Q: Which surface of the target, a bacterial universal stress protein, does this 69-residue minibinder cover?

Target: MSTPTRILVPVDLMEGSQAIVGYAIELGRPFNAAIEVLHVWEPPQYVAPDLLVAAPGWTPQPLEKEALAAAKQSLENFVGTLQGVGNLTQKLVMGEPSAAVIQVAESGGFNLIVMGTHGRRGLPRLLLGSVAQRVVSRAPCPVLTLHVPTAK

Starting binder: RILLVVRAHNRKTGITGDLFIPQEAVDRLRAESEGALRNFARAFHFPMLDENTTVTTRPISSAEEAYEN

Folding the sequences together gives this model.
Amino acid sequence: MSTPTRILVPVDLMEGSQAIVGYAIELGRPFNAAIEVLHVWEPPQYVAPDLLVAAPGWTPQPLEKEALAAAKQSLENFVGTLQGVGNLTQKLVMGEPSAAVIQVAESGGFNLIVMGTHGRRGLPRLLLGSVAQRVVSRAPCPVLTLHVPTAK
Amino acid sequence: RILLVVRAHNRKTGITGDLFIPQEAVDRLRAESEGALRNFARAFHFPMLDENTTVTTRPISSAEEAYEN
Repeated sequence: MSTPTRILVPVDLMEGSQAIVGYAIELGRPFNAAIEVLHVWEPPQYVAPDLLVAAPGWTPQPLEKEALAAAKQSLENFVGTLQGVGNLTQKLVMGEPSAAVIQVAESGGFNLIVMGTHGRRGLPRLLLGSVAQRVVSRAPCPVLTLHVPTAK
Repeated sequence: RILLVVRAHNRKTGITGDLFIPQEAVDRLRAESEGALRNFARAFHFPMLDENTTVTTRPISSAEEAYEN
């Protein structure tokens, strides 16, 4: 356990994701580490229709497949903007973000998770988002959380 | 469970990195050699380490404790 050889980098594809992945790439470069960029796609905000899926007759598959394809395209576009990549893969999964991150880290044999603390607020005080809190609490390996302040 | 948090903060860039290490991994590293834990933590902060970086370490029982002021 002396060096990171497989690094998982969960991203929400929002502002700041490039800095988080860039940091992981630089961190892993001396070790020729495998970097996997993971996006966990959560069903659209009308998850209330998921409650309706508990009722007979609900079948949102055509819209869901289109949204999933769009999420996959967004991840591909994001990875295409990265520089300095040597050993990098990408992965899209559907589900609850913290559980998905933990499951992927376990099944893939990752020995470091690098993720952002949160993305929304420009407050000077550091806050750890609920996904990151759950990942830190349950991860099978060390977790590095990064706060990269906005310049302005 | 118990976690060890190794925080690195760079005064120039403003970047803060918190490395959360489960106690089981801490125990293994300490058993390997004197200094193994420190070398491990430094390796995981490598991109931000320079003369502007402050490193602190403390044990916590939940991730939220790392961010209490």

A: It covers a strand near the target's C terminus and the helices and loops on either side. The binder's second strand pairs with the backbone of target Val143, Thr145 and His147. Its second helix lies against target Tyr23, Leu27, Pro30 and the N terminus, while its third reaches target Leu126, Leu128 and Val136. These structures, like every gain, loss or tie that follows, are computed rather than measured. Each trial makes one replacement in the parent, the best design so far.

Q: The first trial changes binder arginine 1 to methionine. What happens?

A: Arg1, in a loop, hydrogen-bonds to the backbone of target Ala139. Predicted binding is unchanged, and the parent stays. Methionine rests against target Ser137 instead, apparently an even trade.

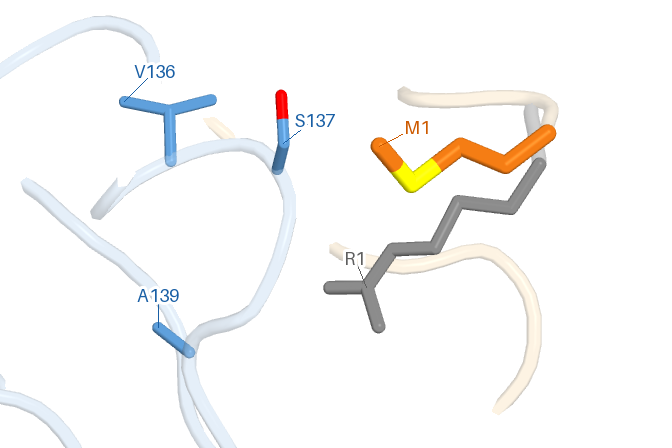
Arginine 1 to methionine, with the old side chain gray, the new one orange, and target Val136, Ser137 and Ala139 blue. These views use one predicted model apiece and draw its polar contacts as dashes; the discussion ignores those that don't recur across predictions.

Q: What about glycine 17 to alanine, in the binder's second strand?

A: Gly17 only grazes target Leu144, Thr145 and Leu146. The variant comes out level in the prediction and is not kept. The added methyl meets target Tyr23 and Leu144, while binder Pro47 exchanges target Tyr23 and Glu26 for Pro30. The gains and losses may cancel.

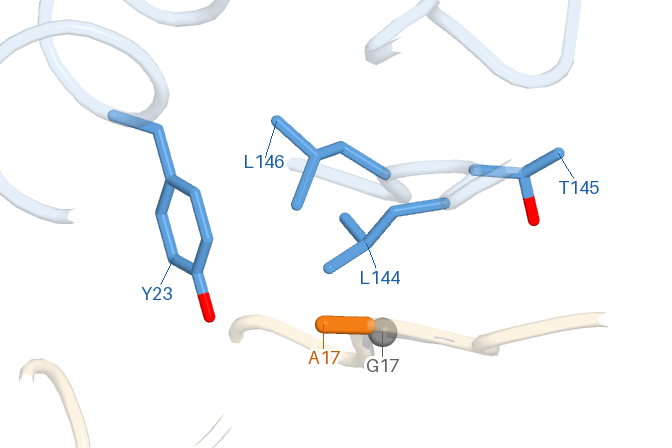
Glycine 17 to alanine, beside target Tyr23, Leu144, Thr145 and Leu146.

Q: And its neighbor, aspartate 18 to phenylalanine?

A: Asp18 pairs backbone to backbone with target Thr145. The modelled interaction gets weaker, so aspartate stays. The pairing survives and the ring reaches target Leu126, but binder Pro47 loses target Tyr23. A new hydrophobic contact may not repay a disturbance elsewhere.

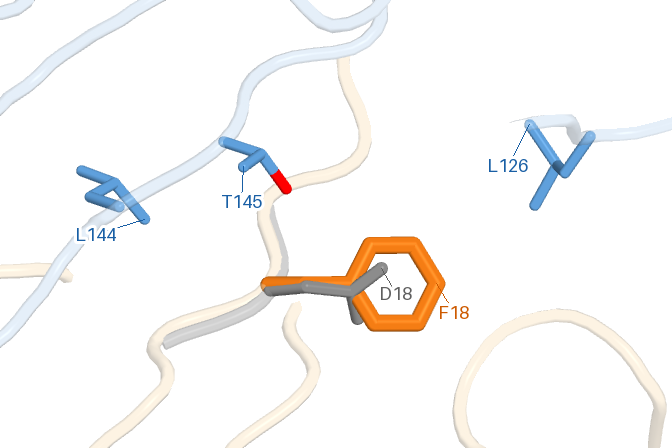
Aspartate 18 to phenylalanine, with target Leu126, Leu144 and Thr145.

Q: How does binder phenylalanine 20 to leucine fare?

A: Phe20 lies against target Val136 and Thr145, and its backbone bonds to target Val143. Predicted affinity is lower, and the replacement is dropped. Leucine keeps the backbone bond and Val136 but loses Thr145, which suggests it is too small to span the patch that the ring covers.

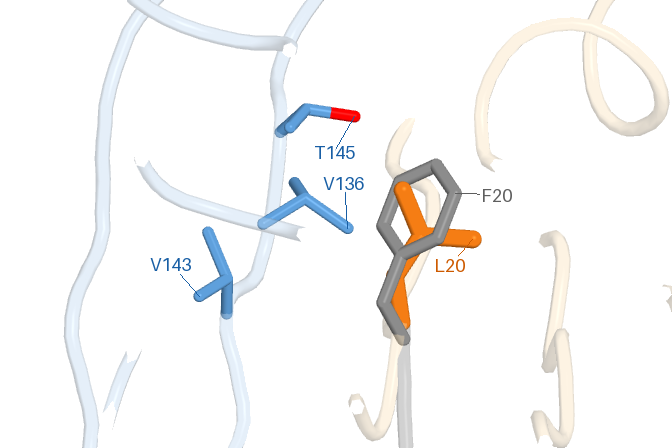
Phenylalanine 20 to leucine, with target Val136, Val143 and Thr145.

Q: In the binder's second helix, what does phenylalanine 46 to arginine do?

A: Phe46 sits against target Pro30. Predicted binding is improved, and this design becomes the parent. Arginine retains that contact and adds hydrogen bonds to the backbone of target Glu26 and Leu27; binder Arg1 also settles against target Ser137. The likely advantage is that arginine's long stem supplies packing while its tip donates to backbone carbonyls, which a phenyl ring cannot do.

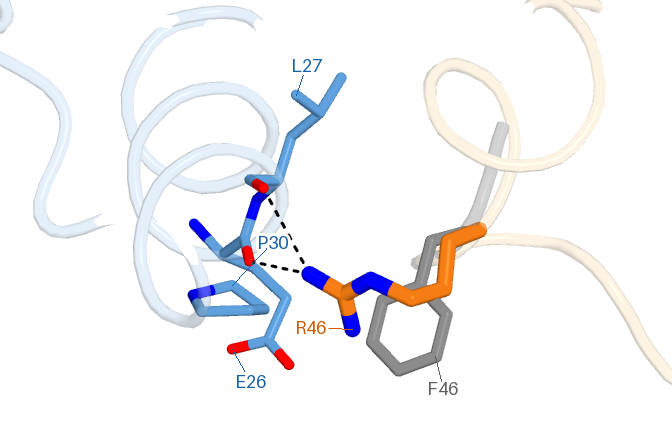
Phenylalanine 46 to arginine, with target Glu26, Leu27 and Pro30.

Q: Back on the binder's strand, what about leucine 19 to histidine?

A: Leu19 presses against target Leu144. Histidine comes out behind in the prediction, so leucine remains. The new ring only brushes target Pro142, Val143 and Leu144. Binder Arg1 loses its Ser137 packing and Ala139 bond on the target, and binder Phe40 leaves target Pro142. A polar ring probably suits this hydrophobic spot poorly.

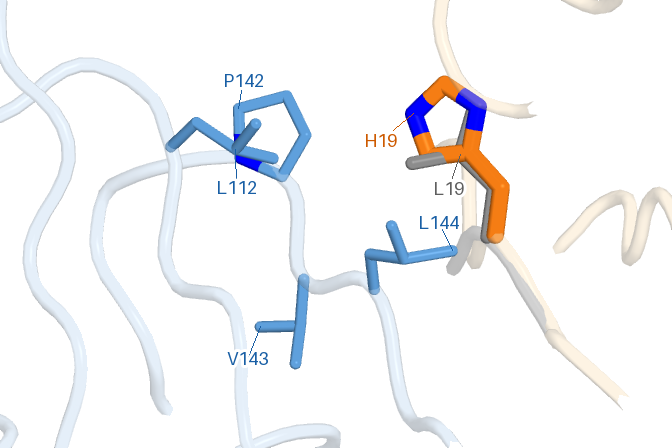
Leucine 19 to histidine, among target Leu112, Pro142, Val143 and Leu144.

Q: And isoleucine 21 to tryptophan, on the same strand?

A: Ile21 has no lasting contact with the target in this parent. Predicted binding is reduced, and isoleucine stays. Tryptophan reaches target Pro142, and binder Tyr67 gains target Thr117, but binder Arg1 lets go of target Ser137 and Ala139. Making room for the bulky ring may cost more than it brings.

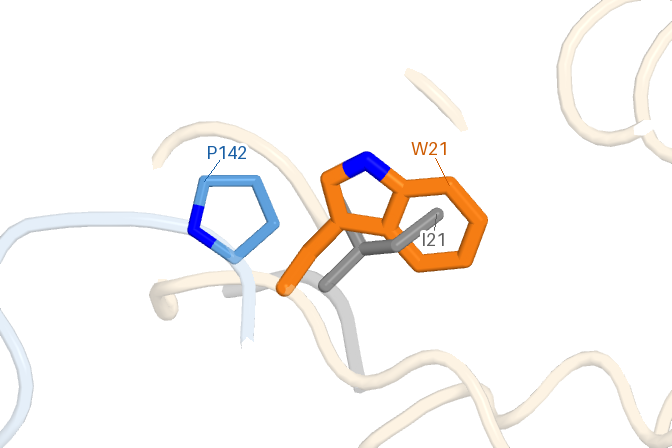
Isoleucine 21 to tryptophan, next to target Pro142.

Q: What does binder phenylalanine 20 to leucine do now that the parent carries Arg46?

A: Phe20 still covers target Val136 and Thr145. The modelled interaction again gets weaker, and phenylalanine is retained. Leucine misses Thr145 as before, and packing is also lost between binder Arg1 and target Ser137, and between binder Tyr67 and target Leu127. The repeat supports the idea that the ring's reach matters.

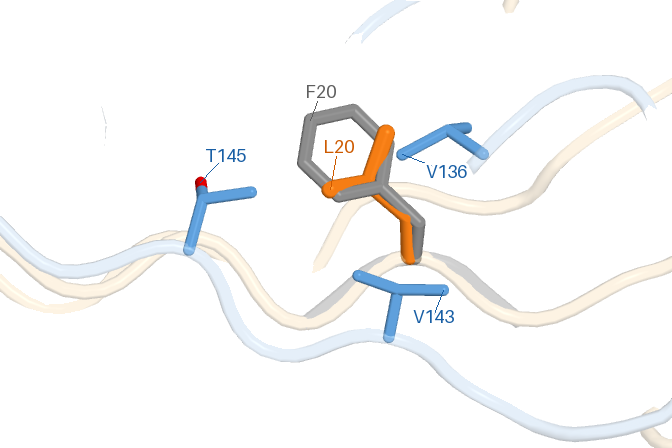
Phenylalanine 20 to leucine, beside target Val136, Val143 and Thr145.

Q: In the binder's third helix, what comes of tyrosine 67 to phenylalanine?

A: Tyr67 contacts target Leu126, Leu127 and Leu128 and hydrogen-bonds to target Thr145. Predicted affinity is about the same, so the parent stands. Of those partners, phenylalanine keeps only Leu128, and binder Arg1 loses its packing against target Ser137. The contacts do not explain why this costs so little.

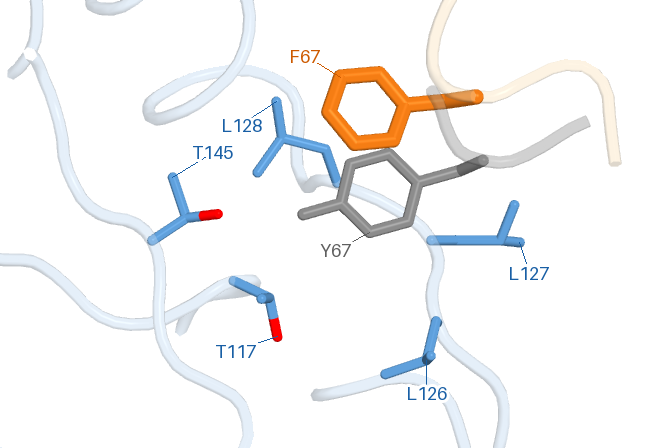
Tyrosine 67 to phenylalanine, with target Leu126, Leu127, Leu128 and Thr145.

Q: What about histidine 45 to leucine, in the binder's second helix?

A: His45 hydrogen-bonds through its backbone to target Tyr23. Leucine comes out ahead in the prediction and joins Arg46 in the parent. The backbone bond persists, and the only added contact is between binder Phe44 and target Thr3. Leucine favors helices and might steady this one, but the contacts alone give no clear reason.

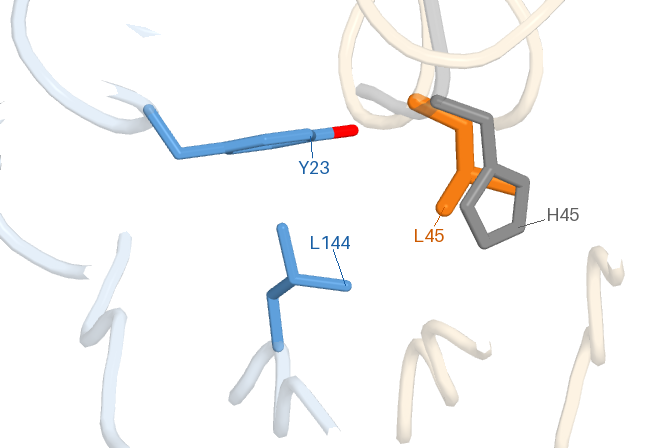
Histidine 45 to leucine, near target Tyr23 and Leu144.

Q: How does binder phenylalanine 20 to arginine turn out?

A: The parent's ring lies across target Val136 and Thr145. Predicted affinity is far lower, and the replacement is discarded. Arginine keeps Val136 and the backbone bond to target Val143, and even hydrogen-bonds to Thr145. However, binder Ala63 loses target Val136, and binder Tyr67 loses target Leu126 and Leu128. A charge in this largely nonpolar patch seems to unseat the third helix.

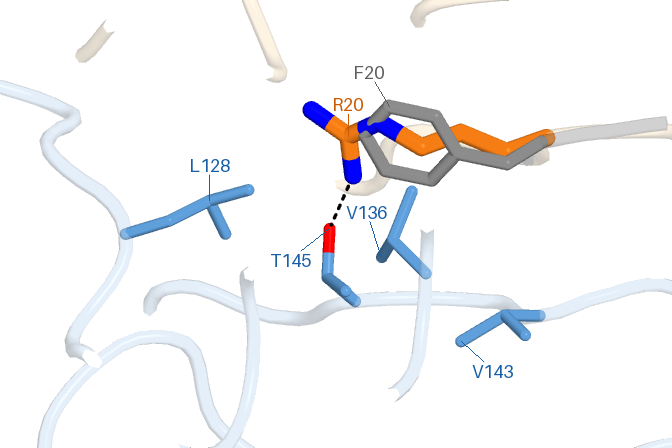
Phenylalanine 20 to arginine, with target Leu128, Val136, Val143 and Thr145.

Q: And alanine 43 to tyrosine, in the binder's second helix?

A: Ala43 makes only glancing contact with target Ser2, Pro4 and Leu27. Predicted binding is reduced, so alanine stays. Tyrosine meets target Pro4 and Phe31, and the backbone of binder Phe44 gains a bond to target Tyr23. Yet binder Phe40, Phe44 and Arg46 lose their packing against target Ser2, Thr3 and Pro30, respectively. The large ring probably nudges the helix out of place.

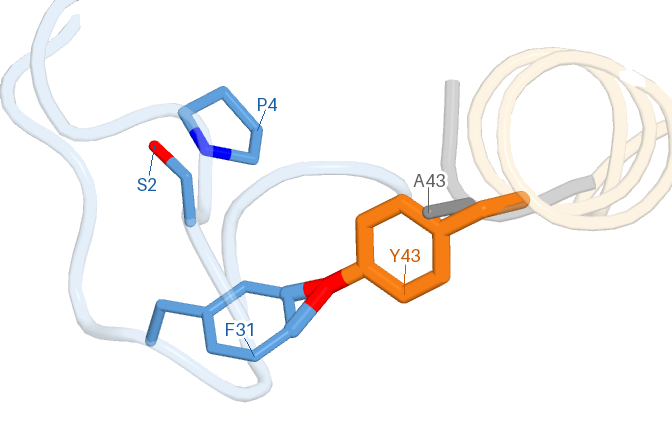
Alanine 43 to tyrosine, with target Ser2, Pro4 and Phe31.

Q: What follows from glycine 14 to tryptophan, early in the binder's second strand?

A: Gly14 skims target His147 and Pro149. The modelled interaction holds steady, and the parent is kept. Tryptophan leans on Pro149, perhaps too near the rim of the interface to add much.

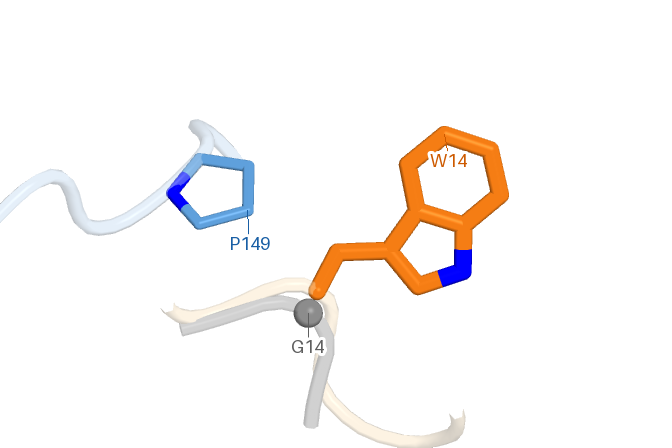
Glycine 14 to tryptophan, beside target Pro149.

Q: What about alanine 63 to glutamate, in the binder's third helix?

A: Ala63 nestles against target Gln133 and Val136. Predicted binding is unchanged, and glutamate is not carried forward. It finds no stable partner on the target, and binder Tyr67 loses target Leu126, so these contacts appear to contribute little.

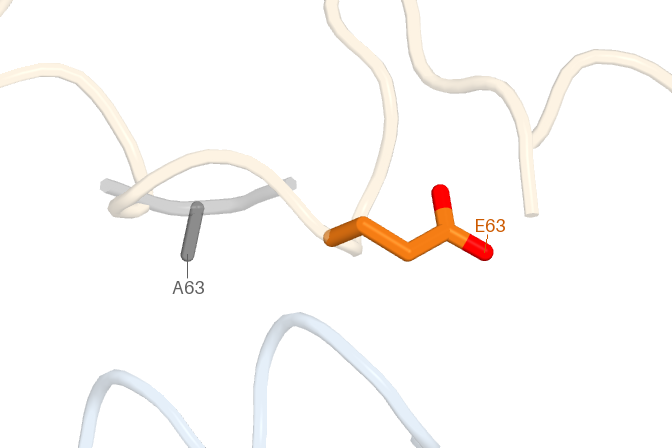
Alanine 63 to glutamate, with the old binder laid onto the new pose and no target residue near enough to draw.

Q: How does binder tyrosine 67 to phenylalanine fare in the parent with Leu45?

A: Here Tyr67 touches target Leu126 and Leu128 and bonds to target Thr145. The two designs come out about even in the prediction, and tyrosine stays. Phenylalanine contacts target Gln133 instead. In both parents, then, the hydroxyl seems dispensable.

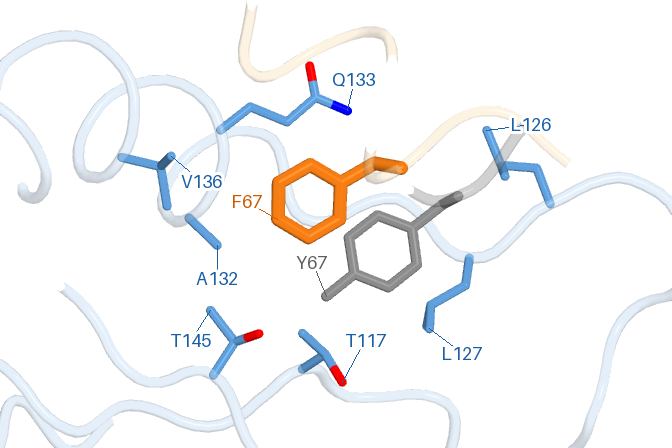
Tyrosine 67 to phenylalanine, with target residues including Leu126, Gln133, Val136 and Thr145.

Q: What happens with phenylalanine 44 to alanine, in the binder's second helix?

A: Phe44 lies against target Thr3, Pro4 and Leu112. The modelled interaction gets stronger, and Ala44 enters the parent. Its backbone hydrogen-bonds to target Tyr23, binder Ile21 and Ala25 both reach target Pro142, and binder Phe40 shifts from target Ser2 to Thr3. Binder Arg46 does give up its bond to target Leu27. Despite its own contacts, the ring may have been a wedge that kept other residues from the target.

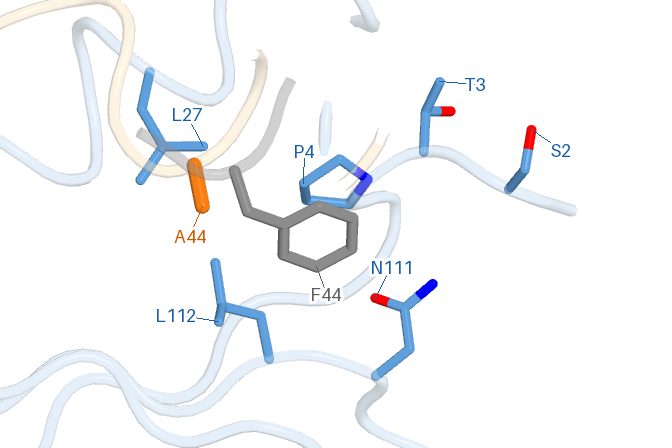
Phenylalanine 44 to alanine, with target residues including Thr3, Pro4, Leu27 and Leu112.

Q: And threonine 13 to phenylalanine, in a binder loop?

A: Thr13 scarcely reaches target Pro149. Predicted affinity is about the same, leaving the parent as it is. Phenylalanine makes the same marginal contact, so the position probably lies outside the useful interface.

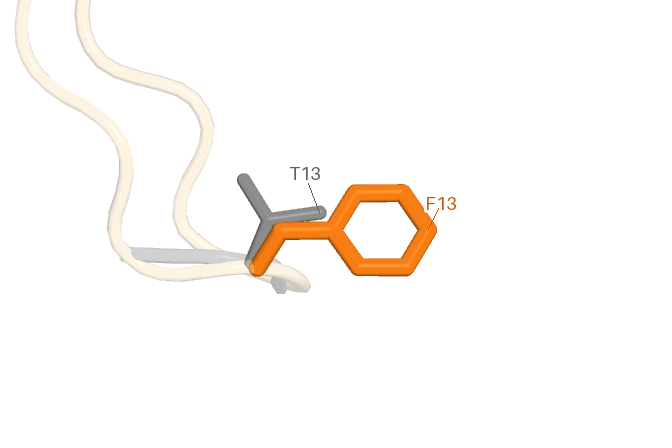
Threonine 13 to phenylalanine, with no target residue close enough to show.

Q: Which design is best overall?

A: The one combining phenylalanine 46 to arginine, histidine 45 to leucine and phenylalanine 44 to alanine. It comes out far ahead of the start in the prediction, and its interface is modelled with confidence.

Final binder: RILLVVRAHNRKTGITGDLFIPQEAVDRLRAESEGALRNFARAALRPMLDENTTVTTRPISSAEEAYEN

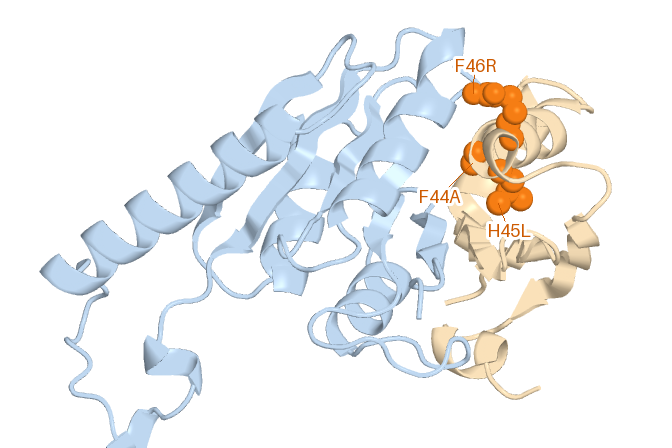
The whole final complex, with the target pale blue, the binder pale orange and the side chains that differ from the start as orange spheres.

Q: So what does this target want from a binder?

A: The predictions favor a strand whose backbone, at binder positions 16, 18 and 20, pairs with target His147, Thr145 and Val143. On that strand they favor hydrophobic Leu19 against target Leu144 and aromatic Phe20 across target Val136 and Thr145. Histidine at 19 and leucine at 20 lower predicted affinity, and arginine at 20 lowers it greatly.

In the second helix, they favor small residues at binder positions 43 and 44, leucine at 45, and an arginine at 46 that can both lie against target Pro30 and bond to the nearby backbone. Binder Phe40, Pro47 and Met48 supply further packing, though no trial varies them. Binder positions 1, 13, 14, 17, 63 and 67 tolerate the replacements tried without gaining from them.

The predictions argue against adding large rings at binder positions 18, 21 and 43. Each makes a new contact while other contacts are lost, so a side chain is best judged by how the whole interface sits around it.